Mutating a nanobody against a Microlunatus KTSC domain-containing protein

The starting design is a nanobody that meets its target, a KTSC domain-containing protein from Microlunatus, with its three CDR loops and one framework residue. All structures and binding outcomes here are computed, not measured.

Target: MPRERDGLPAMRRVESSSIRAVGYDSEHARLVIDFAGGGRYVYYGVPPSAYRELLAAESIGRHVNSVIKPRYPSESLNS

Starting nanobody: QVQLQESGGGLVQAGGSLRLSCAASGNIRAFRNMGWYRQAPGKEREFVAAILESGRTFYADSVKGRFTISRDNAKNTVYLQMNSLKPEDTAVYYCASLSFLYWGQGTQVTVSS

Predicted starting complex, target first:
């Protein structure tokens, strides 16, 4: 089980029923999401524009489900 | 840096198959999480498939069951097997390193009806 704590971006809390916090690593194009139900996931290959769109979305949770999840592969960081 | 070289594109009739290859050279750290994207004329580049260092695979809904991504770590090469091709699969296909957002030059796939 790989540990990536030293390489994780700073997390910021967001207002969402399904998402607790998000973080973005622009150097490696990684989006990290803490889900409210538990679980932290990294999404790979996420350009800065996609992160900006996520932060600007009317519903961050809906944007993750409809835009982020279908477009970017991910791994759980909680295993 | 890293160079990604796609090959295997071409013209094929609907229902046919093609196998794309993407060979990585240079900094092989970029050959960890790899993907394929495509861009049709007048459309935005879209996700097709990815294969992570762990071996896990991901597919866009539009290609599930028809396309298979695989990798050969000894050759630093990623493959995209495309079966049951449709005219809507016509696009330039790009290989990508997902960790650093490096892109290949692309290979044209044209599916005739």
């Amino acid at each position: 089980m790989p540990r990536e704590r030293d390489g994780l971006p700073a997390m910021r809390r967001v207002e969402s029923s399904s998402i607790r916090a998000v973080g973005y690593d622009s150097e490696h194009a990684r989006l990290v999401i803490d889900f409210a139900g538990g679980g932290r996931y990294v999404y790979y290959g996420v350009p800065p524009s996609a992160y900006r769109e996520l932060l600007a979305a009317e519903s961050i949770g809906r944007h993750v489900n409809s835009v982020i999840k279908p477009r970017y592969p991910s791994e759980s960081l909680n295993s | 840096q890293v160079q990604l070289q796609e090959s295997g594109g071409g013209l094929v009739q609907a229902g046919g198959s093609l196998r794309l290859s993407c060979a990585a050279s240079g900094n092989i750290r970029a050959f960890r999480n790899m993907g394929w994207y495509r861009q049709a004329p007048g459309k935005e580049r879209e996700f097709v498939a990815a294969i992570l260092e762990s071996g896990r695979t991901f597919y866009a809904d539009s290609v599930k069951g028809r396309f298979t991504i695989s990798r050969d770590n000894a050759k630093n090469t990623v493959y995209l097997q495309m079966n049951s091709l449709k005219p809507e699969d016509t696009a330039v296909y790009y290989c990508a390193s997902l960790s650093f957002l490096y892109w290949g030059q692309g290979t044209q796939v044209t599916v005739s009806s």

Numbering runs sequentially along each chain, not by an antibody scheme. The nanobody's Asn33, in CDR1, rests on target Tyr44. CDR2 and framework Phe47 cover target Arg71 and Pro73 to Glu75, with binder Ser54 hydrogen-bonded to Glu75. CDR3 lies across target His28, Ala29, Tyr44, Gly45 and Pro47. Each step mutates the running best, initially this design.

The first step is A50T, in CDR2, where alanine rests against target Pro73. Is the variant predicted to improve on the running best?

Result: No, it is a step backward. The model cannot place it reliably. Threonine's branched side chain may be too bulky beside the proline ring.

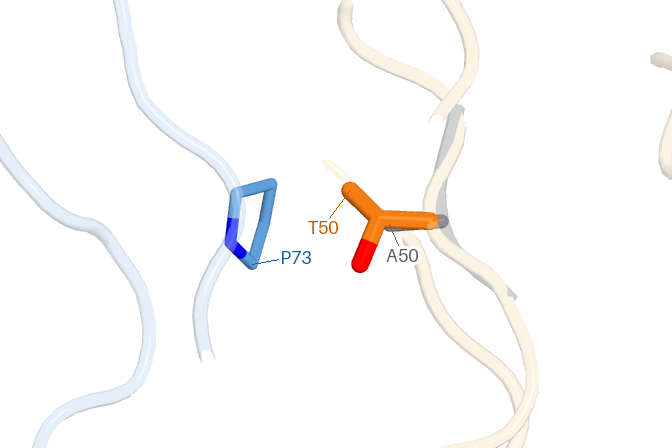
A50T beside target Pro73, with the old side chain gray, the new one orange and target residues blue. These views use one predicted model apiece and draw its polar contacts as dashes; the text goes by what most predictions agree on, which may be fewer bonds.

L101P replaces a CDR3 leucine lying against target Ala29, Gly45 and Pro47. How does the variant's predicted affinity compare?

Result: It falls short, with no dependable pose. Proline has less reach and constrains the backbone, and either could unsettle this contact.

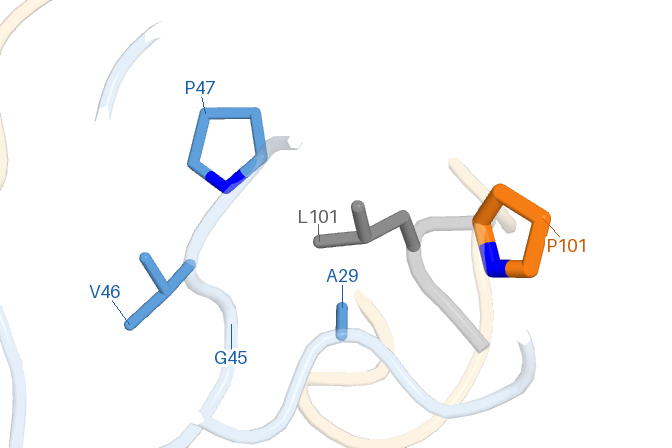
L101P with target Ala29, Gly45 and Pro47.

L52I/L98K changes two leucines. In CDR2, Leu52 touches target Tyr44 and Glu75. In CDR3, Leu98 touches target Tyr44 and Gly45, with a backbone hydrogen bond to the latter. Does the pair improve predicted binding?

Result: No, it makes it worse, and the pose is uncertain. Altered branching at 52 or a charge at 98 could disturb packing around Tyr44.

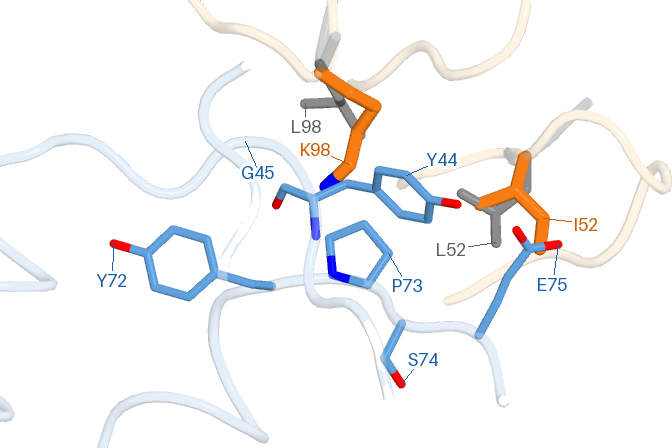
L52I/L98K with target Tyr44, Gly45 and Glu75.

S99D replaces a CDR3 serine that only grazes target Glu27, His28 and Ala29. What does it do to predicted binding?

Result: It strengthens it, and this variant becomes the running best. Asp99 forms a salt bridge with target Arg30, the likely source of the gain.

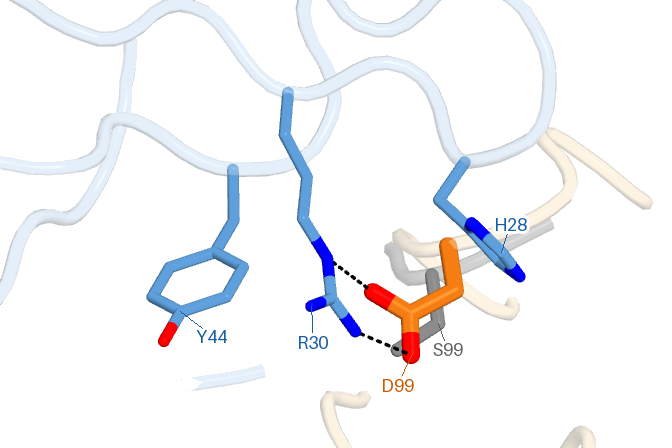
S99D with target His28, Arg30 and Tyr44.

D99S/L101A changes the aspartate paired with target Arg30 and the leucine on target Ala29, Gly45 and Pro47. How is this variant expected to bind?

Result: More weakly than the running best. The salt bridge goes, and Ala101 merely brushes Ala29. Binder Asn33 also loses its packing on target Tyr44, and binder Ser54 its bond to Glu75. Either mutation could contribute.

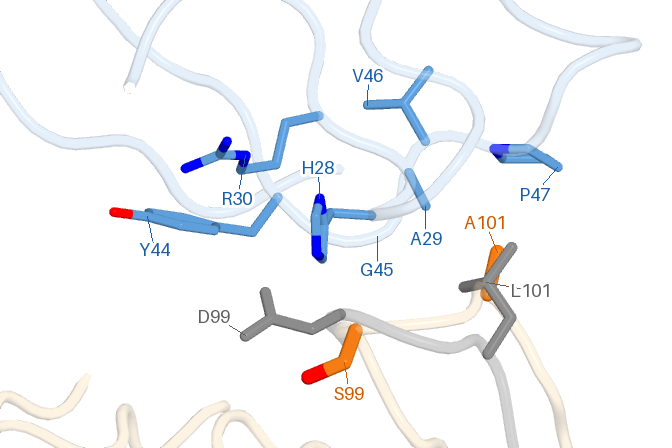
D99S/L101A with target Ala29, Arg30, Gly45 and Pro47.

L52H replaces the CDR2 leucine, which now contacts target Tyr44, Pro73 and Glu75. Is it predicted to strengthen or weaken binding?

Result: To weaken it. His52 hardly reaches Tyr44 and Glu75, and binder Ser54 loses its hydrogen bond. Salt bridges appear from binder Glu44 to target Arg71 and binder Arg56 to target Glu75, but apparently cannot replace leucine's close fit.

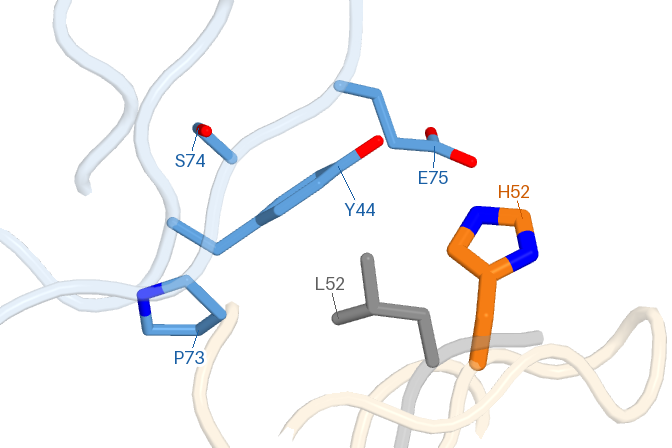
L52H with target Tyr44, Pro73 and Glu75.

L98Q changes the CDR3 leucine on target Tyr44 and Gly45. Is an improvement predicted?

Result: No, a step backward. Gln98 skims these and neighbouring residues without settling against any. A polar amide probably suits the tyrosine surface less well than leucine does.

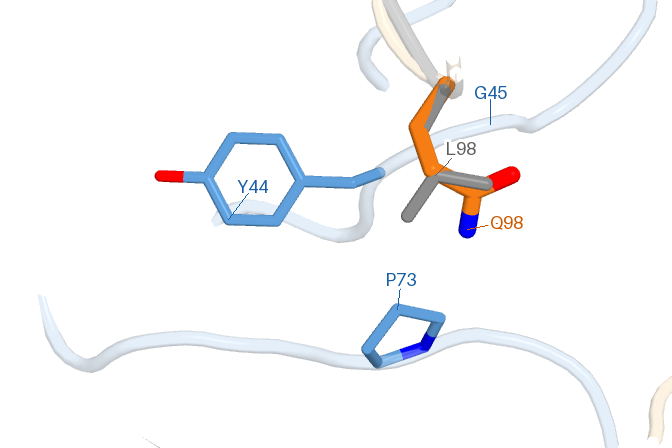
L98Q with target Tyr44, Gly45 and Pro73.

D99R reverses the charge facing target Arg30. How does the modelled affinity compare with the running best?

Result: It falls short, and the pose shifts. Arg99 makes a backbone hydrogen bond with Arg30, but two positive charges now sit close together and probably repel. Binder Asn33 trades packing for hydrogen bonds to target Tyr44 and Glu75, while binder Leu52 loses its hold on both.

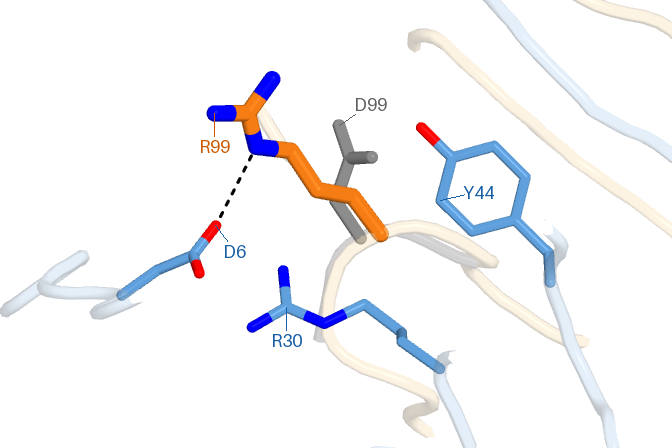
D99R with target Asp6, Arg30 and Tyr44.

L98H/F100N changes two CDR3 residues, the leucine on target Tyr44 and Gly45 and the phenylalanine on target His28. Does this improve predicted binding?

Result: No, it makes it far worse, and no reliable pose emerges. Making two hydrophobic contacts polar may be too costly, though their shares cannot be separated.

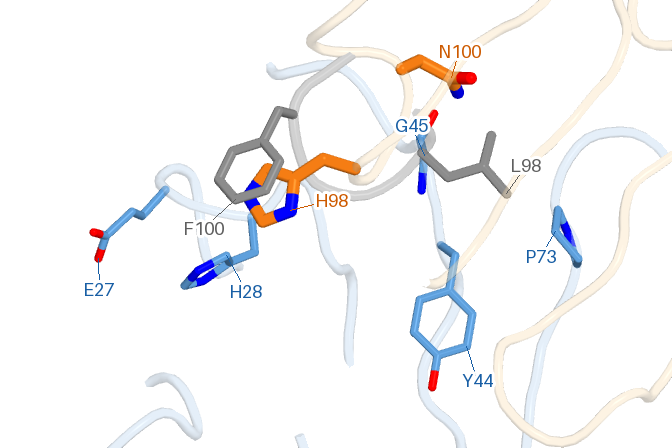
L98H/F100N with target His28, Tyr44 and Gly45.

L98I/D99A alters the same leucine and the aspartate bridging to target Arg30. What happens to predicted binding?

Result: It weakens greatly, leaving the placement uncertain. Alanine cannot form the salt bridge, and isoleucine's different branching may add to the loss.

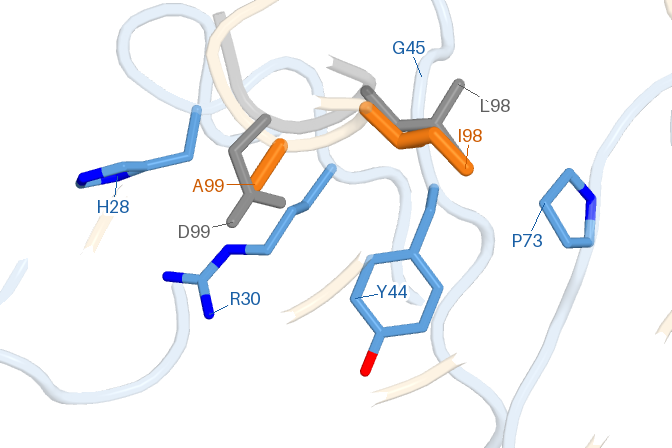
L98I/D99A with target Arg30, Tyr44 and Gly45.

F58W enlarges a CDR2 ring lying on target Pro73 and Ser74. How is the variant expected to bind?

Result: More tightly, so it becomes the running best. Trp58 keeps both contacts and adds a hydrogen bond to the Ser74 backbone, plausibly through the ring NH that phenylalanine lacks.

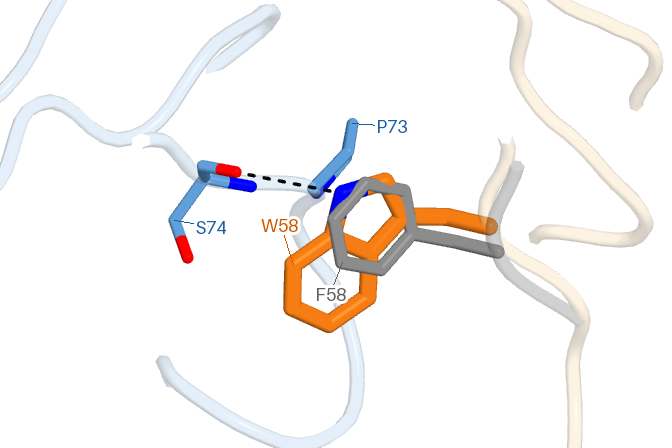
F58W with target Pro73 and Ser74.

D99S now comes alone, replacing an aspartate that rests on target His28 and pairs with Arg30. Is it predicted to strengthen or weaken binding?

Result: To weaken it greatly. Ser99 only grazes target Glu27, His28 and Ala29. Binder Arg32 no longer sits near the like-charged Arg30, but that relief seems small beside the lost salt bridge.

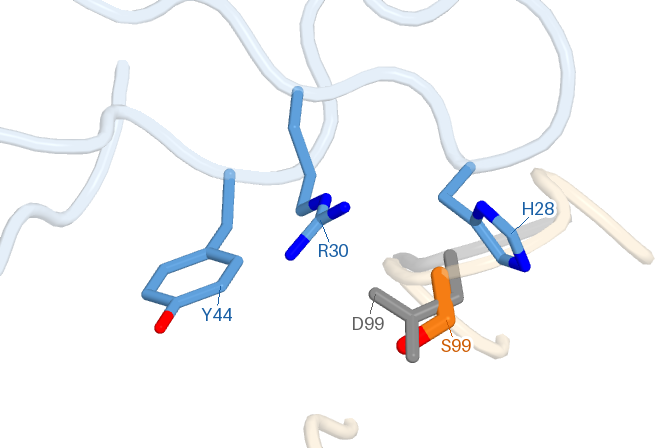
D99S with target His28, Arg30 and Tyr44.

L98G/D99E removes the side chain on target Tyr44 and Gly45 and lengthens the acid facing Arg30. Is this a predicted improvement?

Result: No, a large step backward, without a trustworthy pose. Glycine gives up packing and may loosen CDR3, so glutamate cannot be judged separately.

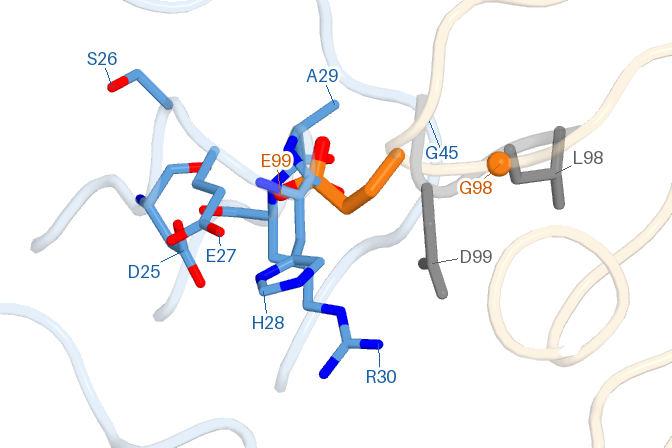
L98G/D99E with target His28, Arg30 and Gly45.

I28S/W58N changes a CDR1 isoleucine with no steady target contact and the tryptophan on target Pro73 and Ser74. How does the predicted affinity compare?

Result: It far outperforms the running best and takes its place. Ser28 makes no steady contact either. Asn58 keeps the Pro73 contact and the Ser74 backbone hydrogen bond, but no longer packs against Ser74. Binder Arg32 is no longer close to target Arg30, which may ease repulsion. The contacts do not fully explain so large a gain, and neither mutation can be credited alone.

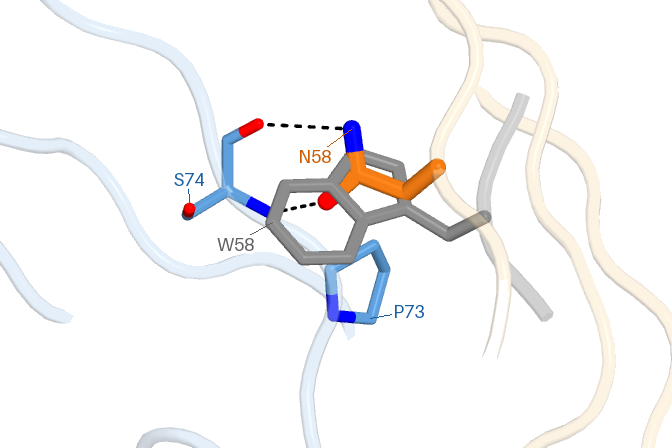
W58N with target Pro73 and Ser74.

F100Y adds a hydroxyl to the CDR3 ring on target His28. Does it improve predicted binding?

Result: No, it is roughly neutral, and Phe100 stays. Tyr100 keeps the packing and adds a hydrogen bond to His28, which may only repay the cost of pulling the hydroxyl from water.

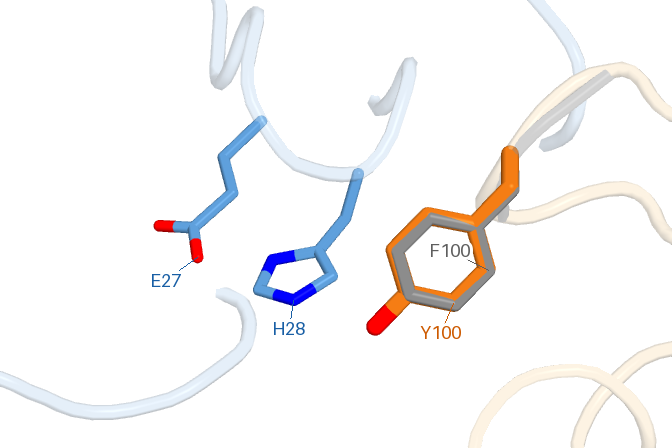
F100Y with target Glu27 and His28.

D99Q puts a neutral amide in place of the acid contacting target His28 and Arg30. What does it do to computed binding?

Result: It weakens it. Gln99 still rests on His28 but forms no salt bridge, again suggesting that the charge matters.

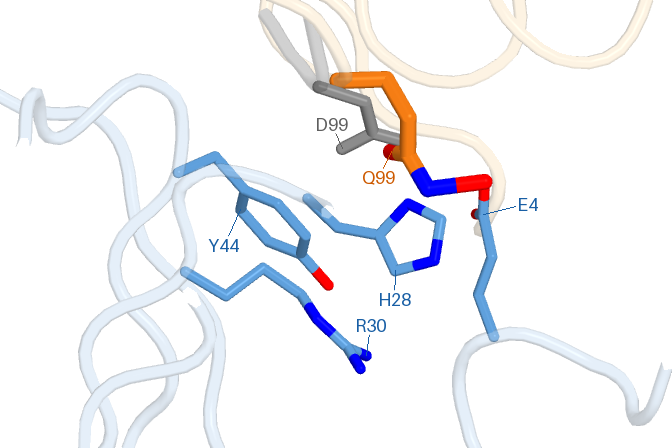
D99Q with target His28, Arg30 and Tyr44.

L98V/F100L shrinks the side chains on target Tyr44 and Gly45 and on target His28. How is this variant expected to bind?

Result: Far more weakly. Val98 keeps only Tyr44, and Leu100 has no steady contact. Hydrophobicity without the same reach and shape appears insufficient.

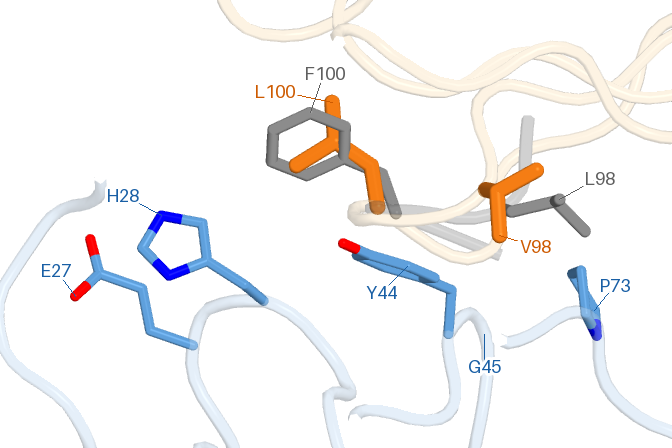
L98V/F100L with target His28, Tyr44 and Gly45.

The best design overall carries I28S/F58N/S99D. It has a confidently modelled interface and is predicted to bind far better than the start.

Final nanobody: QVQLQESGGGLVQAGGSLRLSCAASGNSRAFRNMGWYRQAPGKEREFVAAILESGRTNYADSVKGRFTISRDNAKNTVYLQMNSLKPEDTAVYYCASLDFLYWGQGTQVTVSS

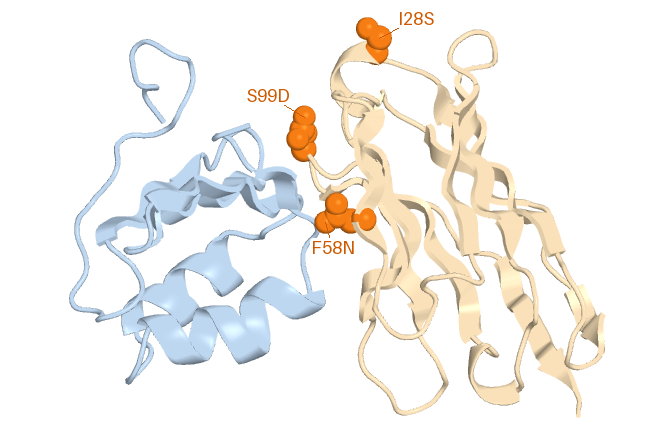
The final complex, with the target pale blue, the binder pale orange and side chains that differ from the start as orange spheres.

The predictions favor aspartate at binder position 99, facing target Arg30; serine, glutamine and arginine all do worse. Around it they favor close hydrophobic packing: Leu98 on target Tyr44 and Gly45, Leu101 on target Ala29, Gly45 and Pro47, and an aromatic ring at 100, phenylalanine or tyrosine, on target His28.

In CDR2 they favor small Ala50 against target Pro73, Leu52 on target Tyr44 and Glu75, and a side chain at 58 that touches Pro73 and hydrogen-bonds to the Ser74 backbone. The best version pairs Asn58 with Ser28. Binder Asn33, Phe47, Ser54 and Arg56 complete the interface but go untested.

The predictions argue against a positive charge opposite Arg30, polar replacements for Leu52 or Leu98, threonine at 50 and proline at 101. Shrinking CDR3's hydrophobic side chains also fares poorly, though the evidence comes mostly from paired mutations.